# Side-chain swaps in a nanobody designed against a TACK group nucleotidyltransferase domain-containing protein

Target sequence, possibly a single domain of the protein: MRREAEEAVKKLLEALSRVINVEEAFIFGSSVKGDWLKESDVDLVVISRDFEKMPFIKRLDLIEEIQWKQRIKPHIEVFPYTPRELREKLEASAVIRDASRYWRRVQKVKPSG

Starting nanobody (VHH) sequence: QVQLQESGGGLVQPGGSLRLSCAASGFTVSDYYMSWVRQAPGEGREWVSTIWPNDGSTYYADSVKGRFTIARDNVKNTLYLLMDSLKSDDTAVYYCARIDFGDDGLDYWGQGTQVTVSS

Here is the predicted structure of the unmutated complex.
Amino acid sequence: MRREAEEAVKKLLEALSRVINVEEAFIFGSSVKGDWLKESDVDLVVISRDFEKMPFIKRLDLIEEIQWKQRIKPHIEVFPYTPRELREKLEASAVIRDASRYWRRVQKVKPSG
Amino acid sequence: QVQLQESGGGLVQPGGSLRLSCAASGFTVSDYYMSWVRQAPGEGREWVSTIWPNDGSTYYADSVKGRFTIARDNVKNTLYLLMDSLKSDDTAVYYCARIDFGDDGLDYWGQGTQVTVSS
């Protein structure tokens, strides 16, 4: 996994943890598969039960605001799910199912104060 | 100058209630993500609740759902945390925070107010 992608993911998760409980996160895409011939992409599944009362578009709005304000590079494509939604996506989404075979768990990052 | 000042903490018995206040100056609370965060002795900081800018959607950590209510008063420019059914695990210093997501990671924090739940 490229150092820039790892740092970008840590910045995003740290900021997100200031407003929700981030329970788990999994990184996938070319940044994990080591496809050195391709422009790296960063894909991230973020799991939180706090998303249950948050419409999907609001989850995306929050995450894009963080990335814009913190100038996160490379840009991360985030899949913000509840635990139940992840189970459903593993059944219904070939993209998520394929990613689950190789994705890497991100270690927990403490909120900075 | 942005300032946040918490108040309303104290000693309370299990099952009791408290209302925390956070007086804000230098900005309009309804324009920002405003959060309550707590820190128990020897622990890291734990997110408690956030009220979103504009429409005021509210979100809570699982540990406090159904017991705590975040609210704001735009006339007084004040954030509240109404705490009911308090448990010993709620003992902590409670901080009010304006969450900016700025590129240096600086949020604005109050000084904190101590909540102690003991019999």
């Amino acid at each position: 996994m490229r150092r820039e992608a790892e740092e970008a993911v840590k910045k995003l998760l740290e900021a997100l943890s200031r407003v929700i409980n981030v329970e788990e996160a999994f990184i996938f895409g070319s940044s994990v598969k080591g496809d050195w011939l391709k422009e790296s992409d960063v894909d991230l599944v973020v799991i939180s039960r706090d998303f249950e009362k948050m419409p999907f578009i609001k989850r995306l709005d929050l995450i894009e605001e963080i990335q814009w304000k913190q100038r996160i590079k490379p840009h991360i494509e985030v899949f913000p799910y509840t635990p139940r939604e992840l189970r459903e996506k593993l059944e219904a989404s070939a993209v998520i199912r394929d990613a689950s075979r190789y994705w890497r768990r991100v270690q927990k990052v403490k909120p900075s104060g | 100058q942005v300032q946040l000042q918490e108040s309303g903490g104290g000693l309370v018995q299990p099952g009791g209630s408290l209302r925390l206040s956070c007086a804000a100056s230098g900005f309009t609370v309804s324009d920002y993500y405003m959060s309550w965060v707590r820190q128990a002795p020897g622990e890291g900081r734990e997110w408690v609740s956030t009220i979103w800018p504009n429409d005021g959607s509210t979100y809570y950590a699982d540990s406090v759902k159904g017991r705590f209510t975040i609210a704001r008063d735009n006339v007084k420019n004040t954030l509240y945390l109404l705490m009911d059914s308090l448990k010993s695990d709620d003992t902590a210093v409670y901080y009010c925070a304006r969450i900016d997501f700025g590129d240096d990671g600086l949020d604005y924090w109050g000084q904190g107010t101590q909540v102690t739940v003991s019999s």

The site was largely helical. Target residues A15, V19, L62 and I66, with I20 and M54 from loops, formed a hydrophobic surface bordered by charged side chains, including R18, K58, E65 and K69. The binder met it with all three complementarity-determining regions (CDRs) and part of its framework. Numbering runs sequentially along each chain and follows no antibody scheme.

All structures were predicted, and every effect on binding was computed from them rather than measured. Each trial modified the current lead, the best design up to that point, beginning with the starting nanobody.

## Trial 1: Y to N at position 33 and T to L at position 50

Binder Y33, in CDR1, lay against target L62 and E65 and hydrogen-bonded to E65, while T50, in CDR2, touched target V19. The double swap scored far below the starting design and was dropped. The variant could not be placed reliably on the target. Loss of the aromatic ring or crowding by leucine may have been responsible.

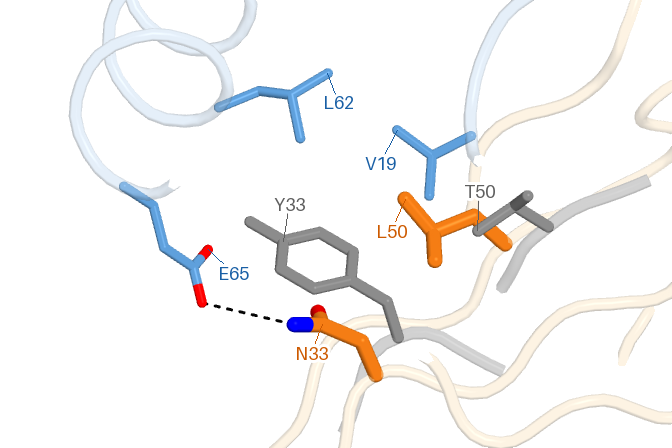
Y to N at position 33 and T to L at position 50, with old side chains in gray, new ones in orange and target V19, L62 and E65 in blue. Dashes in these pictures mark polar contacts in a single prediction; the discussion ignores those that don't recur across predictions.

## Trial 2: I to W at position 99

Binder I99, in CDR3, rested on target V19. With tryptophan there, predicted affinity increased, and the variant became the current lead. W99 lay against target R18, and the hydrogen bond from binder W47 moved from the backbone of target V19 to that of R18. Binder Y33 also shifted its packing from target E65 to V19. The gain may have come from the broad indole meeting arginine, or from this wider adjustment.

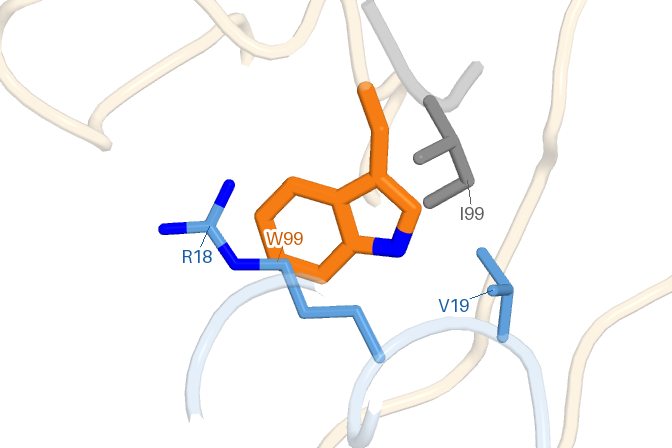
I to W at position 99, beside target R18 and V19.

## Trial 3: F to D at position 101

Binder F101, in CDR3, sat among target A15, V19, I66 and K69. Aspartate was predicted to be severely damaging and was not kept. No dependable binding geometry emerged, probably because a short, charged side chain is costly to bury and cannot cover this mostly nonpolar patch.

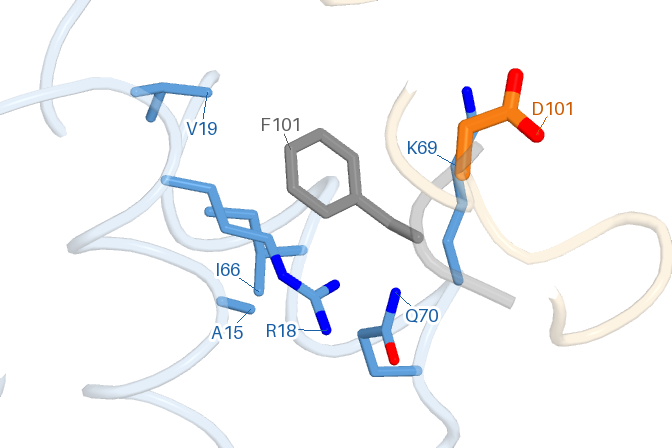
F to D at position 101, with target A15, R18, V19, I66, K69 and Q70.

## Trial 4: T to G at position 58 and D to Y at position 103

The backbone of binder T58, in CDR2, hydrogen-bonded to target K53, and D103, in CDR3, formed a salt bridge with target R71. The predicted effect was strongly negative, so the current lead stood. G58 made no consistent contact, Y103 only grazed target K69 and Q70, and the shifts of binder Y33 and W47 seen in trial 2 were reversed. Two polar links were apparently given up for little return, though their separate costs were not resolved.

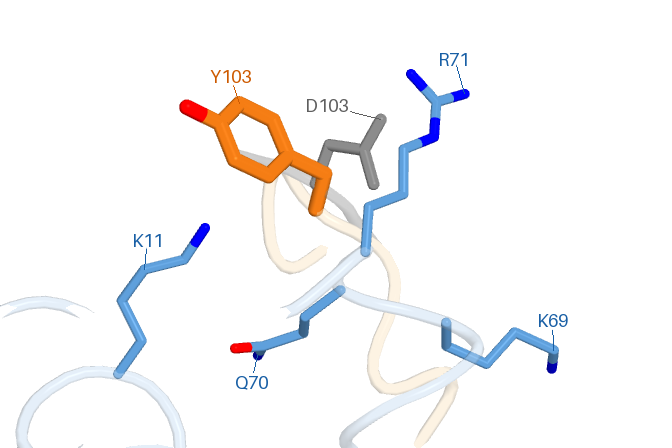
D to Y at position 103, with target K11, K69, Q70 and R71.

## Trial 5: Y to N at position 33 and W to Y at position 52

Binder Y33 touched target V19 and L62. W52, in CDR2, spanned target V19, I20, M54, K58 and L62 and hydrogen-bonded to the V19 backbone. This variant scored far below the current lead and was discarded. Its position on the target was uncertain, plausibly because shrinking both side chains left too much of the hydrophobic surface uncovered.

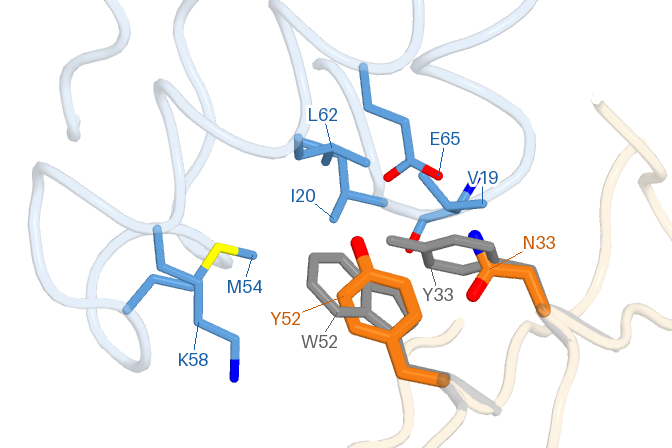
W to Y at position 52 and Y to N at position 33, superimposed on the earlier design's pose, with target V19, I20, M54, K58, L62 and E65.

## Trial 6: S to N at position 35 and G to Q at position 105

Binder S35, in CDR1, brushed target R18, and the backbone of G105, in CDR3, hydrogen-bonded to the same arginine. Predicted affinity decreased sharply, and neither swap was retained. The prediction gave no trustworthy arrangement of the complex. Both replacements added bulk near R18, where there may have been too little room for one or both.

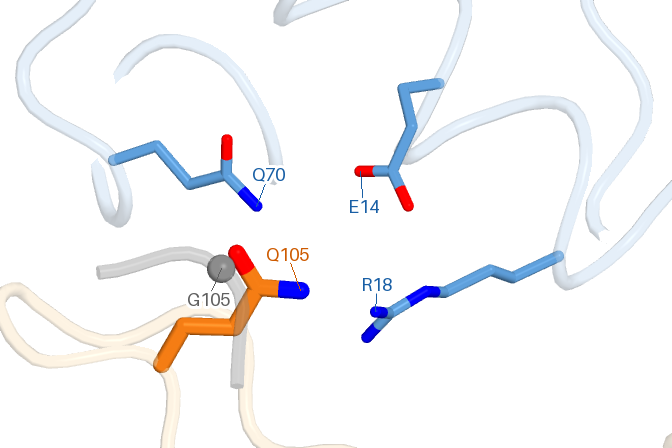
G to Q at position 105, near target E14, R18 and Q70.

## Trial 7: G to R at position 102

Binder G102, in CDR3, made only marginal contact with target K69 and Q70. Arginine was predicted to be tolerated, scoring about level with the current lead, which stayed in place. R102 remained just as peripheral. The backbone of binder F101 gained a hydrogen bond to target Q70 while that of G105 lost its bond to target R18, changes that may have offset each other.

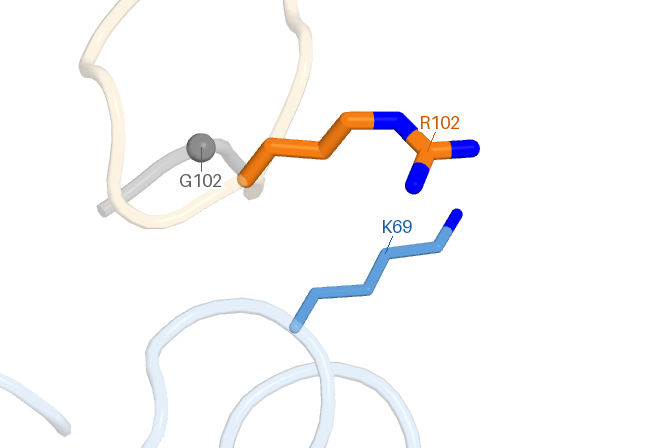
G to R at position 102, beside target K69.

## Trial 8: F to N at position 101

The ring of binder F101 contacted target A15, V19, I66 and K69. The asparagine variant was predicted to bind more weakly and was set aside. N101 merely skimmed target K69 and Q70, and binder G105 lost its hydrogen bond to target R18. Since a neutral replacement also fell short, lost hydrophobic contact probably mattered in its own right, with charge adding to the penalty in trial 3.

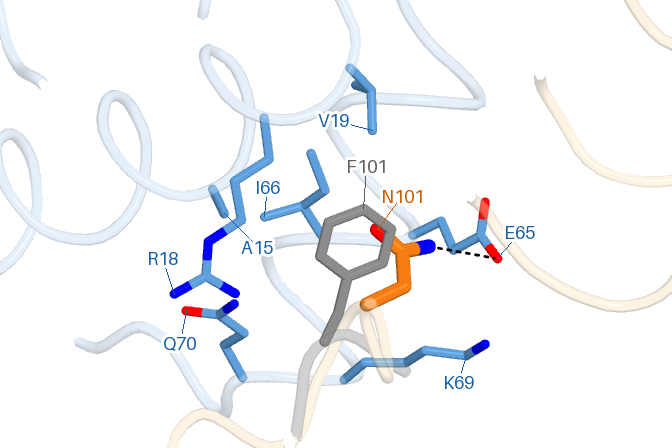
F to N at position 101, with target A15, R18, V19, E65, I66, K69 and Q70.

## Trial 9: Y to F at position 33 and W to L at position 99

Binder Y33 lay on target V19 and L62, and W99 on target R18. Together the swaps were predicted to be highly damaging, and both were rejected. F33 touched target L62 and E65, but L99 scarcely reached target R18 and V19. Binder W47 and T50 both lost hydrogen bonds to the R18 backbone. This loosening likely outweighed new contacts with target D50 and D61, though neither swap could be blamed alone.

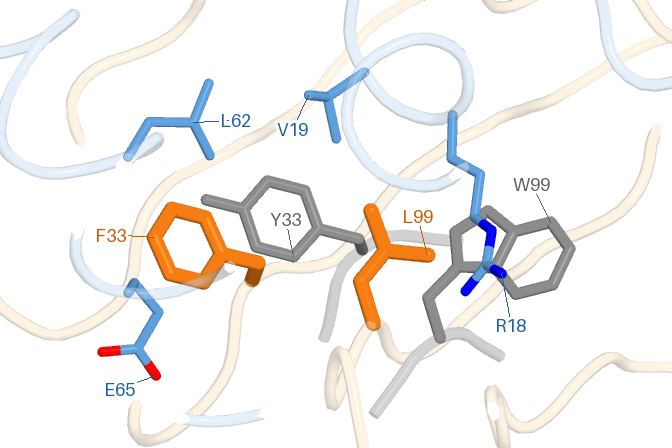
Y to F at position 33 and W to L at position 99, with target R18, V19, L62 and E65.

## Trial 10: W to F at position 52 and D to W at position 103

Binder W52 covered target V19, I20, M54, K58 and L62 and hydrogen-bonded to the V19 backbone, while D103 paired with target R71. The variant scored above the current lead and replaced it.

F52 gave up the hydrogen bond but kept most of the packing. W103 traded the salt bridge for packing against target Q70 and R71 and a backbone-to-backbone hydrogen bond with target K69. Binder framework residues D62 and K65 also regained salt bridges with target R49 and D50, respectively. The indole's large surface may have suited the long side chains at this edge of the site, but its contribution was not separated from that of F52.

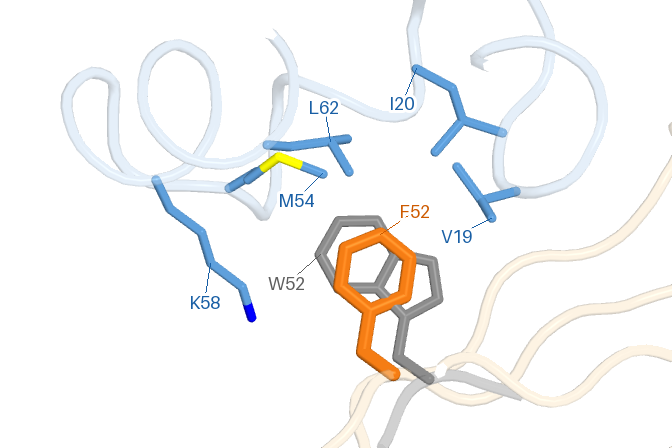
W to F at position 52, with target V19, I20, M54, K58 and L62.

## Trial 11: W to I at position 99 and G to S at position 102

Binder W99 leaned on target R18 and hydrogen-bonded to its backbone, while G102 lay just within reach of target K69 and Q70. The variant was predicted to bind more tightly and became the current lead.

I99 touched both target R18 and V19, S102 stayed peripheral, and binder F101 gained contact with target V19 and L62. The return to isoleucine, displaced in trial 2, suggested that the preferred residue here could depend on positions 52 and 103. Alternatively, serine may have steadied CDR3 by replacing a flexible glycine.

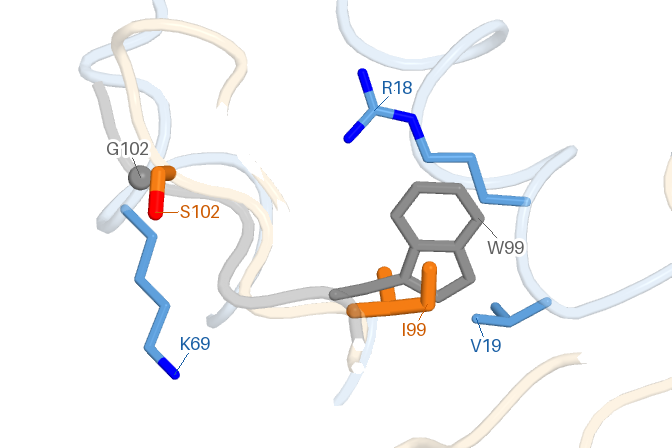
W to I at position 99 and G to S at position 102, with target R18, V19 and K69.

## Trial 12: D to W at position 100

Binder D100, in CDR3, had only slight contact with target K69. The predicted effect of tryptophan was negative, and aspartate was kept. W100 did settle against K69, so the contacts did not explain the decline. Removing a negative charge near the lysine may have contributed.

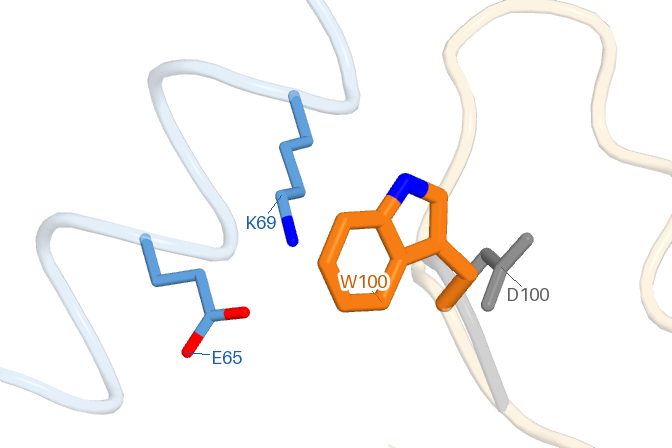
D to W at position 100, near target E65 and K69.

## Trial 13: T to D at position 58 and F to H at position 101

Binder T58 hydrogen-bonded through its backbone to target K53, and F101 nestled among target A15, V19, L62, I66 and K69. Predicted affinity decreased greatly, leaving the current lead unchanged. D58 kept the hydrogen bond and added a salt bridge to K53, whereas H101 held only target A15 and I66. Given trials 3 and 8, the more polar ring was the likelier cause, although it was not tested alone.

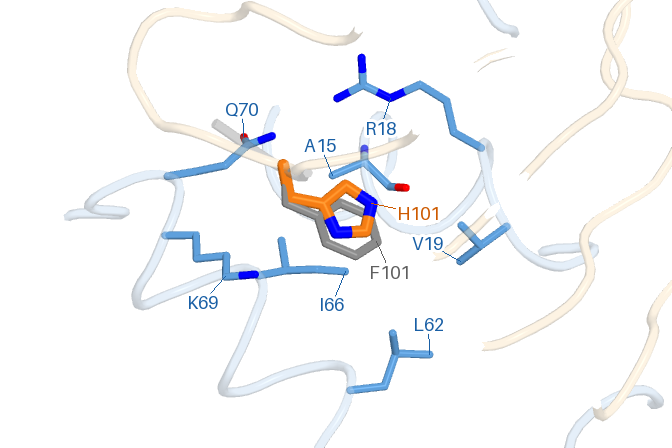
F to H at position 101, with target A15, R18, V19, L62, I66, K69 and Q70.

## Trial 14: W to S at position 103 and D to S at position 107

Binder W103 lay along target Q70 and R71 and shared a backbone hydrogen bond with target K69. D107, also in CDR3, formed a salt bridge with target R18. The serine pair scored below the current lead and was not adopted. S103 made only glancing contact with target R18 and Q70, and S107 with R18. Lost packing, the lost charge pair or both could account for the result.

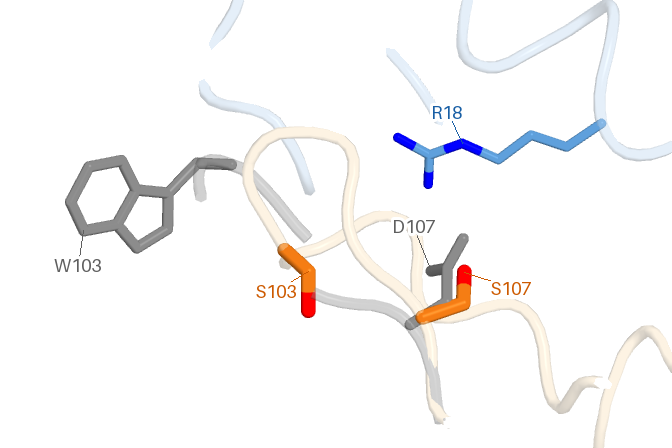
W to S at position 103 and D to S at position 107 beside target R18, with the old binder superimposed on the new pose.

## Trial 15: F to S at position 101 and W to H at position 103

Binder F101 engaged target A15, V19, L62, I66 and K69, and W103 the stretch from target K69 to R71. The variant was predicted to bind far more weakly and was dropped. Its binding mode could not be established. Smaller, more polar residues at both positions probably removed much of the packing surface of CDR3.

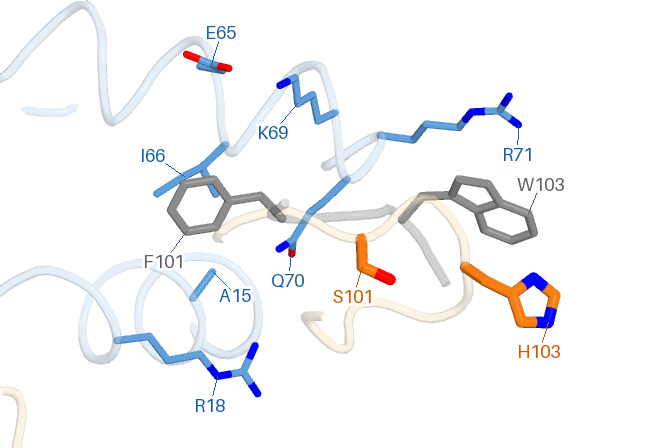
F to S at position 101 and W to H at position 103, with target A15, R18, E65, I66, K69, Q70 and R71.

## Trial 16: F to L at position 52 and I to P at position 99

Binder F52 contacted target V19, I20, M54, K58 and L62, and I99 touched target R18 and V19. The predicted effect was large and negative, and the current lead was retained. L52 only grazed target M54 and K58, and P99 had no persistent contact. Polar links elsewhere were both gained and lost. Leucine may have been too small to span the patch, and proline may have distorted CDR3.

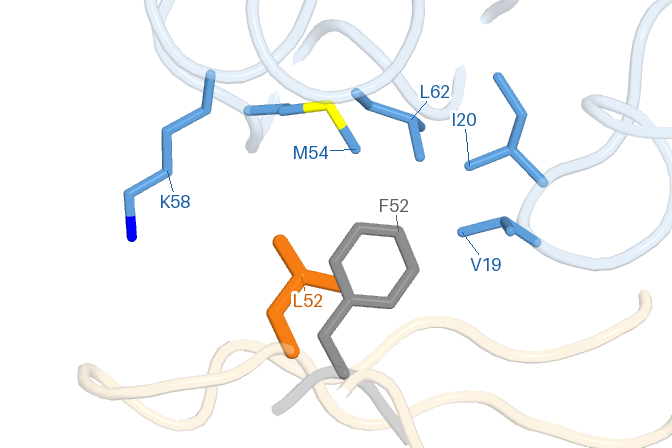
F to L at position 52, with target V19, I20, M54, K58 and L62.

## Trial 17: Y to K at position 59

Binder Y59, in CDR2, rested against target I20, D50, K53 and M54. Lysine was predicted to be damaging and was not carried forward. K59 touched only D50, hydrogen-bonding to its backbone. Other links also disappeared, including the salt bridge from binder D55 to target K58. A flexible, cationic chain probably could not replace a broad ring so close to target K53.

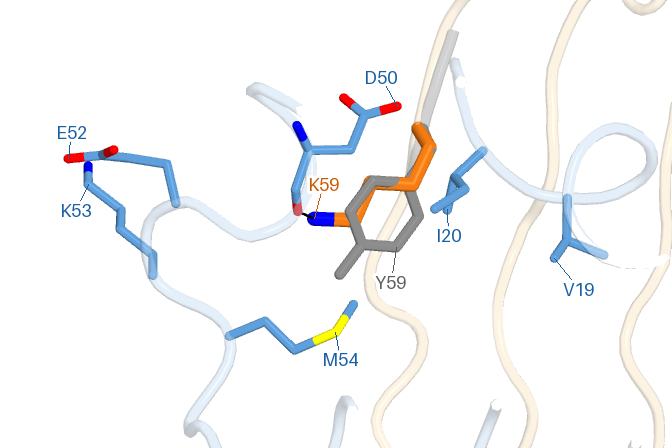
Y to K at position 59, with target V19, I20, D50, E52, K53 and M54.

## The final design

The best design came from trial 11. It differed from the start by W to F at position 52, G to S at position 102 and D to W at position 103, with position 99 back at isoleucine. It scored far above the starting nanobody, and its interface was predicted with confidence.

Final sequence: QVQLQESGGGLVQPGGSLRLSCAASGFTVSDYYMSWVRQAPGEGREWVSTIFPNDGSTYYADSVKGRFTIARDNVKNTLYLLMDSLKSDDTAVYYCARIDFSWDGLDYWGQGTQVTVSS

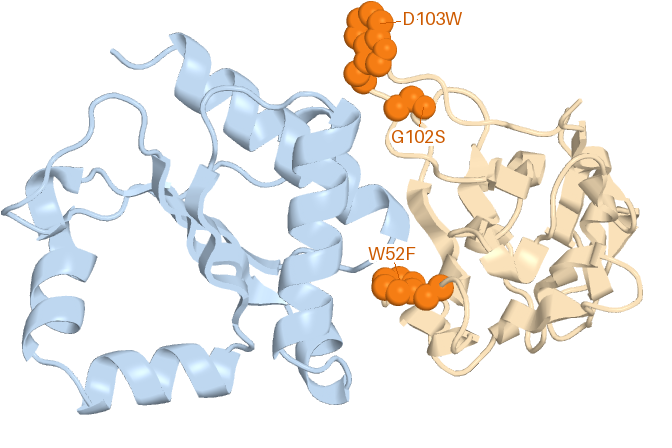
The whole final complex, with the target in pale blue, the binder in pale orange and side chains that differ from the start as orange spheres.

## What the predictions favored against this target

The predictions favored aromatic side chains spread across the hydrophobic surface. Single swaps gave the clearest support for binder F101, against target A15, V19, L62 and I66, and for binder Y59, against target I20 and M54. Paired swaps suggested keeping tyrosine at position 33, phenylalanine or tryptophan at 52, and tryptophan at 103 beside target Q70 and R71. Position 99 accommodated isoleucine or tryptophan near target R18 and V19, while peripheral position 102 accepted glycine, serine or arginine.

Polar contacts surrounded this core in the final model. Binder S35, W47 and T50 hydrogen-bonded to the backbone of target R18, and binder D55, D62 and D107 paired with target K58, R49 and R18, respectively, although none of these binder residues was swapped alone.

The predictions disfavored polar or charged replacements at positions 59 and 101, and tryptophan at 100. On the weaker evidence of paired swaps, they also disfavored added bulk at 35, 50 and 105, asparagine at 33, leucine at 52, and leucine or proline at 99. A new salt bridge or hydrogen bond did not compensate when an aromatic position lost most of its packing.